The target is an NlpC/P60 domain-containing protein from Selenomonas.

Target sequence: MEESVDCSSFVQDVYRSMGILLPRDADQQELAMNHSVSLEGLNTDARYQKAAEAPVGALFFKPGHVMLYLGKDAKGTPLAIHSASSYFTFSGNKSKKHYIRRVLVSDLSYQNGKAVRTIDGMTSIGSCF

Starting minibinder: MRFLRLLRNKDKSERGAYVVAYFLFRALLKIRKRGDRDDEEYEEDLRKAFEVIIDSLEEKGLHKLAKKFEKLYDLSFNNKGFDVDSFFKIIEQ

Modelled complex:
Amino acid sequence: MEESVDCSSFVQDVYRSMGILLPRDADQQELAMNHSVSLEGLNTDARYQKAAEAPVGALFFKPGHVMLYLGKDAKGTPLAIHSASSYFTFSGNKSKKHYIRRVLVSDLSYQNGKAVRTIDGMTSIGSCF
Amino acid sequence: MRFLRLLRNKDKSERGAYVVAYFLFRALLKIRKRGDRDDEEYEEDLRKAFEVIIDSLEEKGLHKLAKKFEKLYDLSFNNKGFDVDSFFKIIEQ
């Protein structure tokens, strides 16, 4: 999934209205977390397990992007809300770009232009609380 | 400042849910203030987000908190009293 460049600005705006000053940039927001769990080196299944174990309201980070964890659906799938511009699907050697340009609830499976799923591109799970 | 002080008085296990409520409320305010013709699709995604968090709270046995989120859901999508004061009246109870 290709994300909107303004996702971190939305997080900044909301935290500012709560009296918490976060950096504008998502990569800097990740470094500013009070509590953090790295996903480095974990395979896809372990990443989903870490996401499912996160407290509701955690921030999910990937390079240049941040998402808000909502909890699990009835099937146990972790769901996050984020701002997105597009995602890709792949069939054989061909790809297709799908435009979204809205806030959406995601199961972290949407792919970017290099066929990398959101979950596999995540770097850490953080919290300011 | 008011919201942050409220959060510090809540049990740590519940603080994340209150942060999500505030996020969703602020997101909805932003979309509605904009008046965009495509806002219906954005509001439907926010409606789904409320439904997810309510289900998650009930799964964890946090039924009183889930009822607060149902009130926020009604305020947000079924009520004319959608404003900051109404939000705080609900979550401060």

Every structure and outcome here was computed, and none rests on a binding measurement.

The first variant, Ala27→Gln + Ala49→Gln, underperformed badly in silico and had no reliable binding pose. In the binder's second helix, Ala27 had rested against target Phe10; in its third, Ala49 had grazed target Leu70, Ile81 and Val105. A longer, polar side chain may have suited those hydrophobic surroundings poorly.

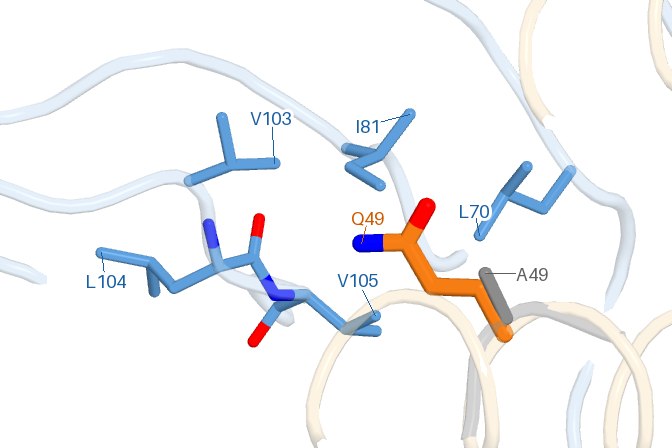
Ala49→Gln overlaid on the earlier pose near target Leu70, Ile81 and Val105, with the old side chain gray, the new one orange and target residues blue. These views use one predicted model apiece and draw its polar contacts as dashes; the description keeps to bonds found in a majority of the models.

With Phe23→Gln + Arg26→Leu, predicted binding was weaker. The model could not place this variant with confidence. Binder Phe23, in the second helix, had covered target Phe10, Val14 and Leu68, whereas Arg26 only brushed the target, so losing the aromatic ring was the likelier cause.

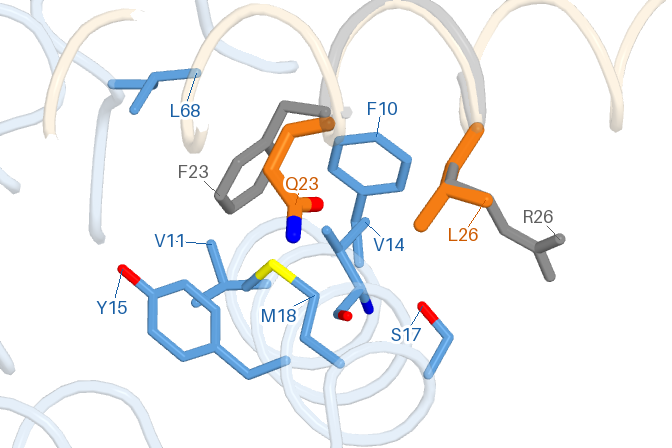
Phe23→Gln + Arg26→Leu overlaid on the earlier pose near target Phe10, Val14 and Leu68.

Ala49→Glu + Lys60→Met was much less likely to bind, by the model, and yielded no dependable pose. Binder Lys60 had hardly reached target Val56. Suspicion fell more on the glutamate, which would bring a charge up against target Leu70 and Ile81.

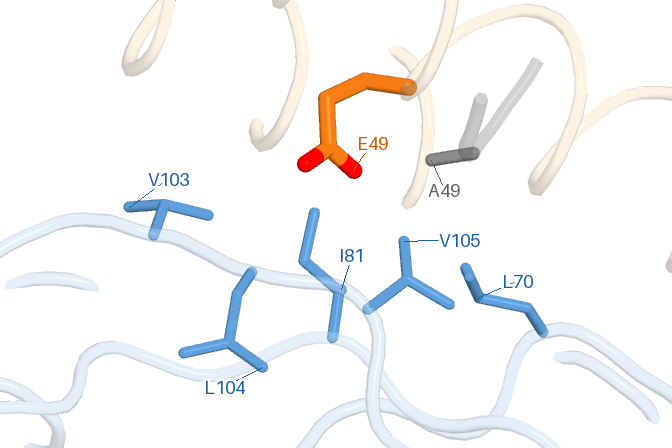
Ala49→Glu overlaid on the earlier pose near target Leu70, Ile81 and Val105.

Leu4→Arg + Lys30→Arg outperformed the starting design in silico by a wide margin and became the current lead. Yet first-helix Arg4 kept little of the leucine's contact with target Met18, and second-helix Arg30 held no lasting contact. Elsewhere, binder Ala17, Val19 and Tyr42 picked up target Val56, Tyr15 and Val103, respectively, while other contacts lapsed. The new side chains' own contacts did not explain the gain.

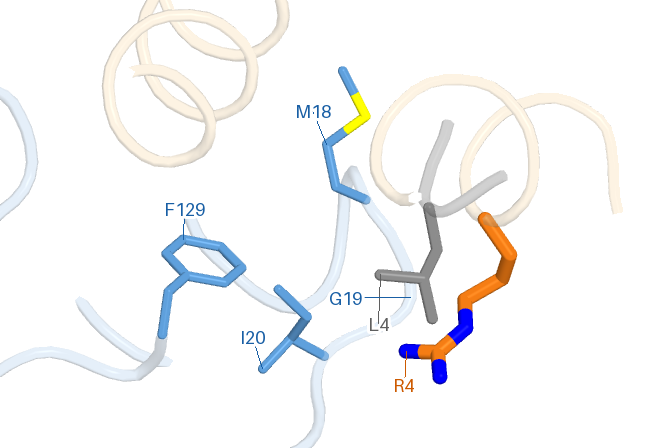
Leu4→Arg beside target Met18 and Phe129.

Gly16→Pro + Lys48→Met was predicted to be very harmful, and no trustworthy pose emerged. Binder Gly16 had lain near target Tyr15, Val56 and Phe129, and Lys48 against target Val105. Methionine could plausibly keep such packing, but proline may have distorted the second helix.

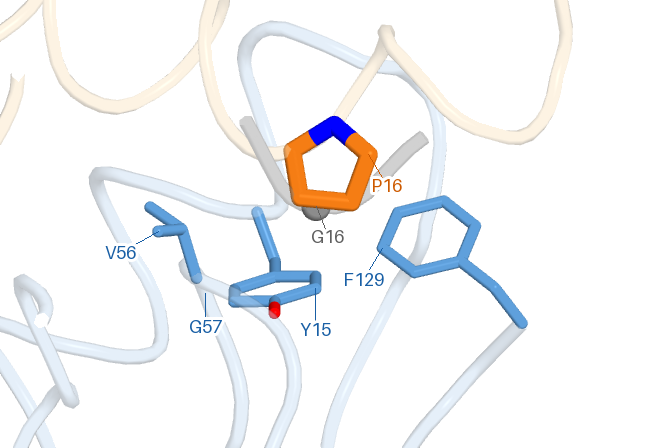
Gly16→Pro near target Tyr15, Val56 and Phe129.

Predicted binding was far weaker for Val20→Gly + Ala49→Asp. The model found no convincing complex. Glycine removed the second-helix side chain that had met target Leu68, and aspartate put a charge where alanine had met target Leu70. Either could have spoiled the hydrophobic fit.

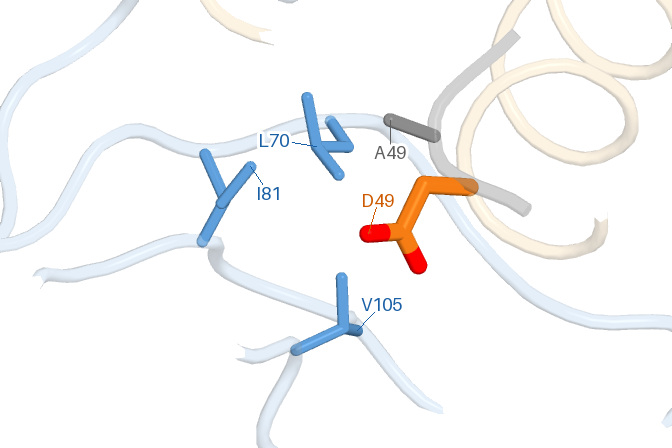
Ala49→Asp near target Leu70, Ile81 and Val105.

Phe23→Leu + Ser56→Asn fell far short of the current lead in silico. The leucine still touched target Phe10 and Val14 and added Leu68, while the third-helix asparagine stayed against target Gly71 and hydrogen-bonded to the backbone of Lys72. These local contacts offered no explanation, although binder Leu7 and Tyr22 both lost target Met18.

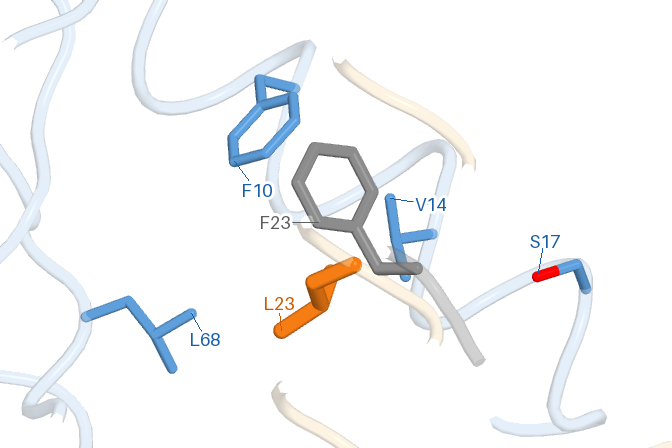
Phe23→Leu among target Phe10, Val14 and Leu68.

By the model, Lys48→Arg + Val52→Pro was less likely to bind. The arginine lost the lysine's hold on target Val105. Binder Val52 had spanned target Leu70, Gly71 and Leu79, but proline retained only Leu79 and may also have strained the third helix.

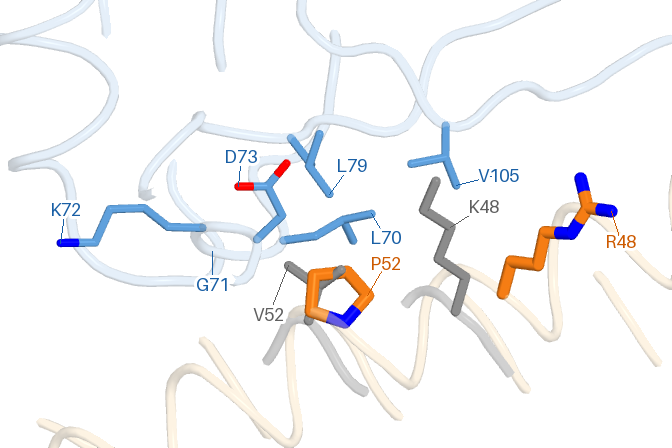
Lys48→Arg + Val52→Pro beside target Leu70, Leu79 and Val105.

Val20→Ser + Val52→Phe sharply underperformed in silico, leaving the pose unresolved. Serine offered target Leu68 a small polar group in place of a hydrophobic one, and phenylalanine may have been too bulky for valine's place between target Leu70 and Leu79.

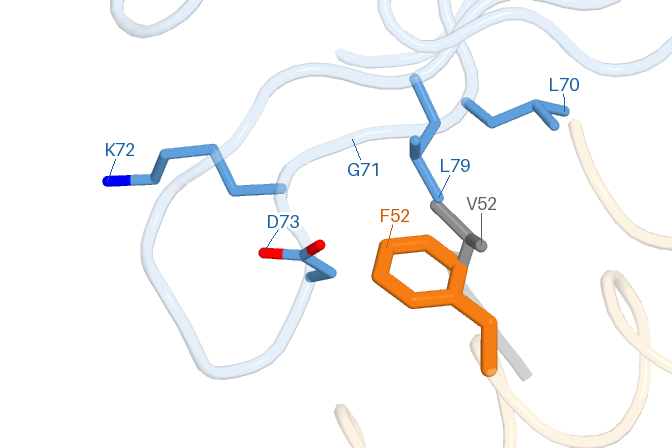
Val52→Phe near target Leu70, Gly71 and Leu79.

Ser13→Leu + Val20→Ala was predicted to be harmful. At binder position 13, in the second helix, a faint contact with target Pro55 faded. Alanine only skimmed target Leu68, where valine had packed, and binder Ala17 and Ile53 both lost target Val56. The smaller side chain probably left this patch underfilled.

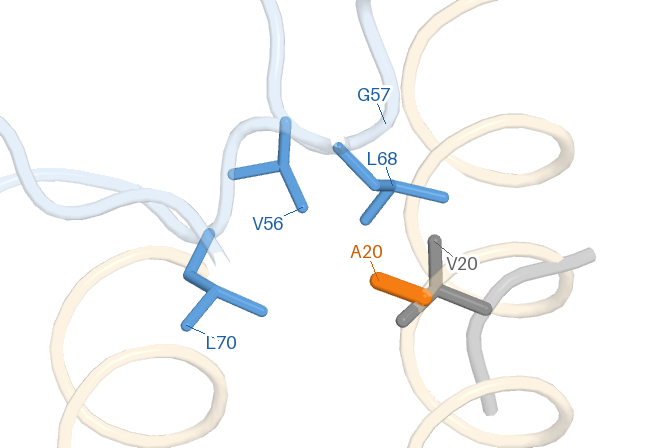
Val20→Ala facing target Val56 and Leu68.

The single replacement Val19→Phe made predicted binding much weaker. The ring, on the second helix, kept valine's contacts with target Val14, Tyr15, Met18 and Phe129 and added Gly57 and Leu68. However, binder Ala17, Tyr22 and Tyr42 each lost a partner, suggesting that the extra bulk shifted the binder. Touching more of the target did not mean fitting it better.

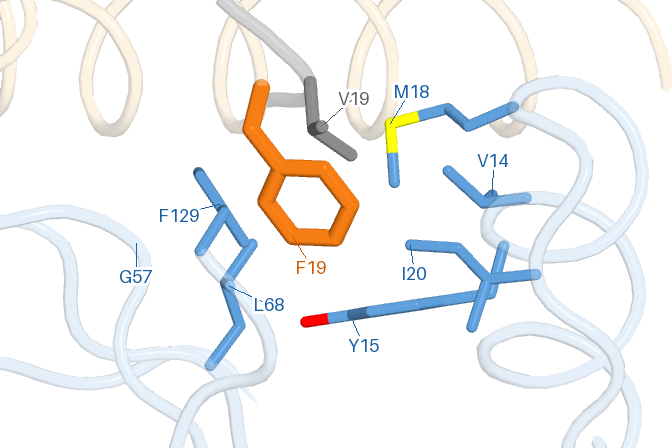
Val19→Phe among target Val14, Tyr15, Met18 and Phe129.

Leu7→Ile + Val20→Thr left the binder far less likely to bind, by the model. In the first helix, isoleucine scarcely reached target Met18, against which leucine had packed. Threonine still met target Leu68, but with a hydroxyl in place of a methyl. Both the looser packing and the added polarity could have contributed.

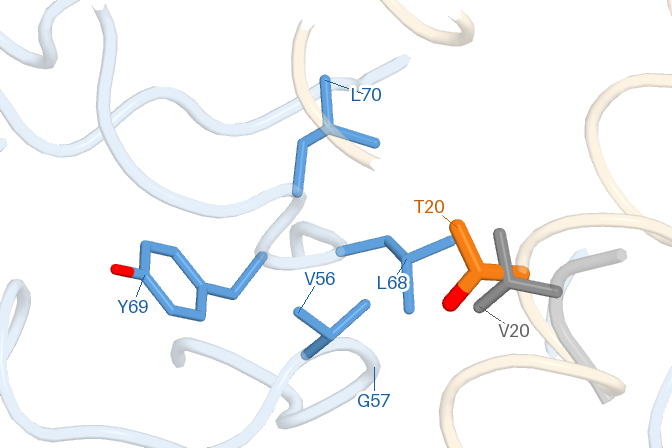
Val20→Thr near target Val56, Leu68 and Leu70.

Ala27→Arg + Asp45→Ala was predicted to be helpful, and this variant took over as the current lead. Where alanine had made no stable contact, binder Arg27 formed a salt bridge with target Asp13. On the third helix, Ala45 gave up the aspartate's salt bridge to target Arg102 and lay against Val103 and Leu104. The new charge pair and the small nonpolar side chain both made chemical sense, but neither was tested alone.

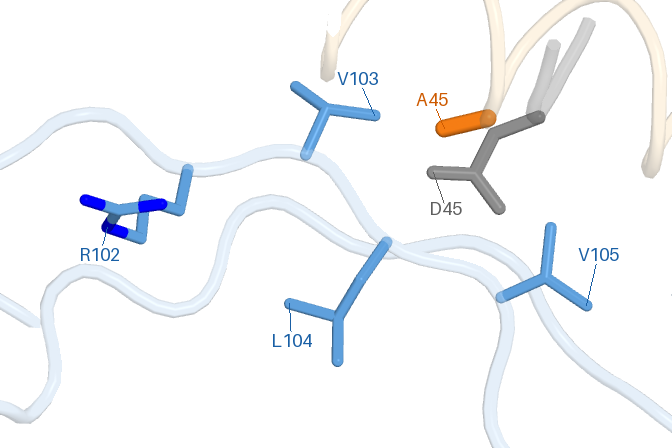
Asp45→Ala beside target Arg102, Val103 and Leu104.

Lys48→Leu strengthened predicted binding and became the current lead, with all its inherited replacements intact. Both side chains packed from the third helix onto target Val105, but leucine presumably matched that hydrophobic strand better than a flexible, charged lysine. Binder Phe3 and Tyr22 also regained target Met18.

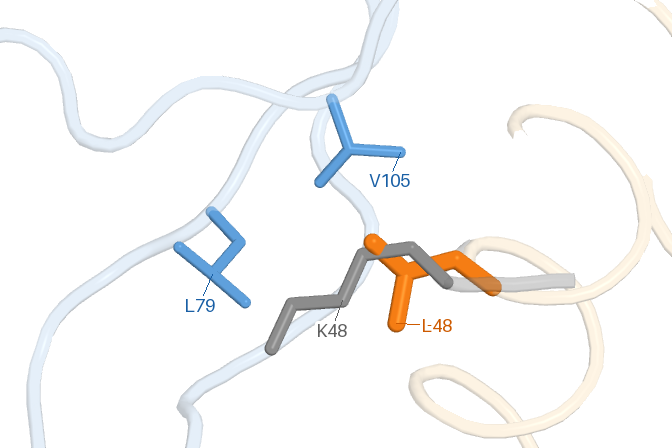
Lys48→Leu near target Leu79 and Val105.

In silico, Leu48→Val + Ala49→Val underperformed heavily. The shorter binder Val48 no longer held target Val105. Val49 still met target Leu70, though its branched side chain may have crowded the spot, and binder Glu41 and Ala45 lost their packing on target Arg102 and Val103, respectively.

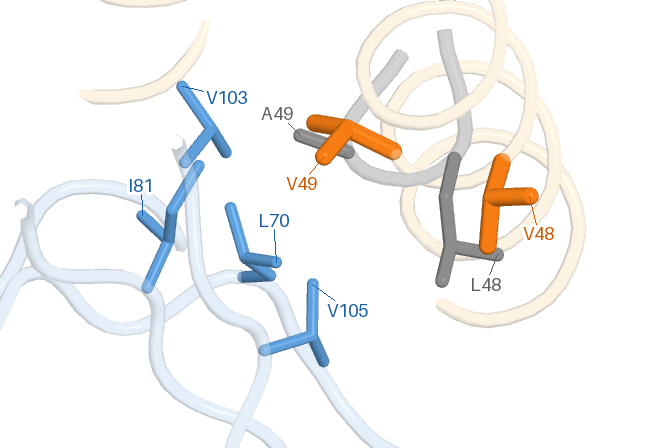
Leu48→Val + Ala49→Val facing target Leu70, Ile81 and Val105.

Leu48→Phe was predicted to be harmless, ranking about level with the current lead. The ring kept target Val105 and also reached Leu79, so the site apparently had room for a larger hydrophobic group without rewarding it. Leucine stayed.

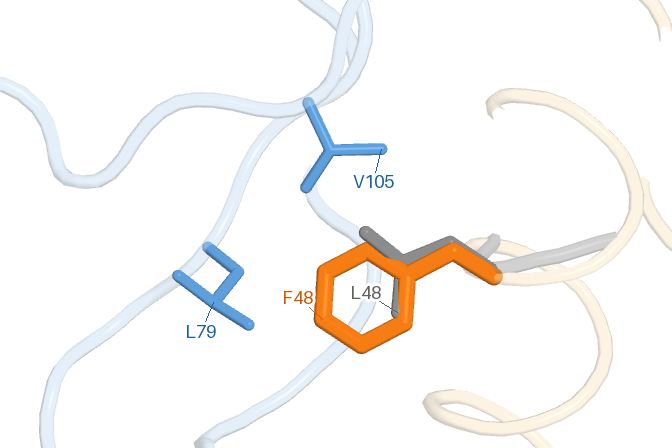
Leu48→Phe beside target Leu79 and Val105.

For Ala45→Gln, predicted binding dropped steeply. Glutamine kept the alanine's contact with target Val103, added Leu104 and hydrogen-bonded to the backbone of Val105, while binder Phe23 lost target Ser17. The added contacts did not account for the decline; perhaps this position needed a small side chain to sit close to the strand.

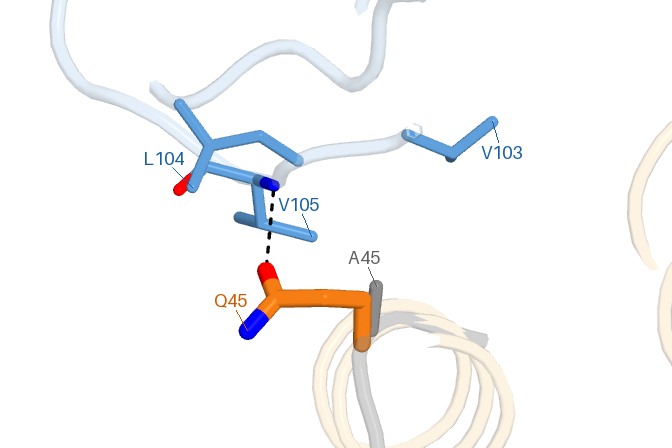
Ala45→Gln along target Val103, Leu104 and Val105.

Ser13→Asp + Arg15→Ile underperformed the current lead in silico. On the second helix, the aspartate remained at the fringe of target Pro55, and isoleucine met target Phe129 as arginine had. The cost may have arisen nearby, where binder Phe3, Leu7 and Ala17 lost target Met18, Phe129 and Val56, respectively.

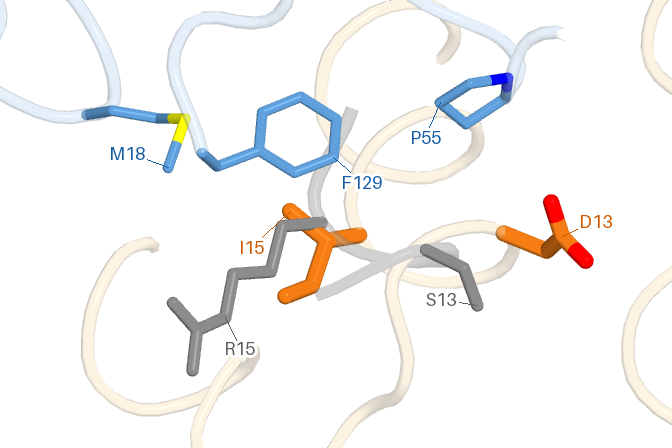
Ser13→Asp + Arg15→Ile near target Pro55 and Phe129.

The best design overall carried Leu4→Arg + Ala27→Arg + Lys30→Arg + Asp45→Ala + Lys48→Leu. It far outperformed the starting design in silico, and its interface was predicted with confidence.

Final sequence: MRFRRLLRNKDKSERGAYVVAYFLFRRLLRIRKRGDRDDEEYEEALRLAFEVIIDSLEEKGLHKLAKKFEKLYDLSFNNKGFDVDSFFKIIEQ

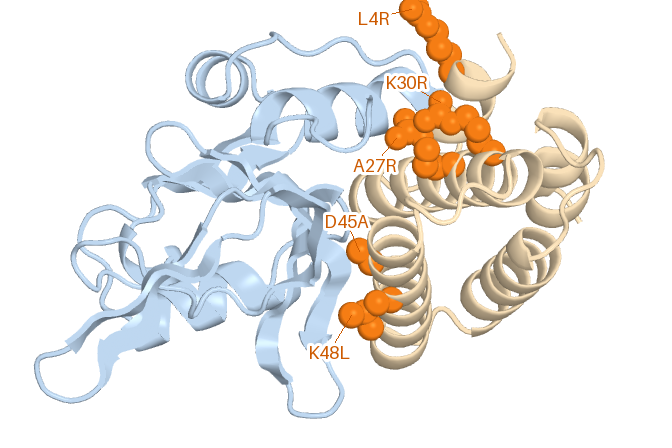
The whole final complex, with the target pale blue, the binder pale orange and side chains that differ from the start as orange spheres.

Against this target, the predictions favored a closely fitted hydrophobic face with charge pairs around it. Binder Phe23 covered target Phe10 and Val14, while binder Phe3, Leu7, Val19 and Tyr22 gathered around target Met18. Valines at binder positions 20 and 52 met target Leu68 and the Leu70–Leu79 patch, respectively. The model preferred small alanines at binder positions 45 and 49, and leucine or phenylalanine at 48, facing target Val105. Binder Arg27, Glu41 and Glu59 paired with target Asp13, Arg102 and Lys72, respectively. Arg4 and Arg30 accompanied a large predicted gain but had no clear interface role.

The predictions argued most directly against phenylalanine at binder position 19 and glutamine at 45, each tested alone. Paired replacements also cautioned against smaller or polar side chains at 20 and 23, anything larger than alanine at 49, phenylalanine at 52 and proline within the contacting helices. The model favored side chains sized to their sites over those that merely added contacts.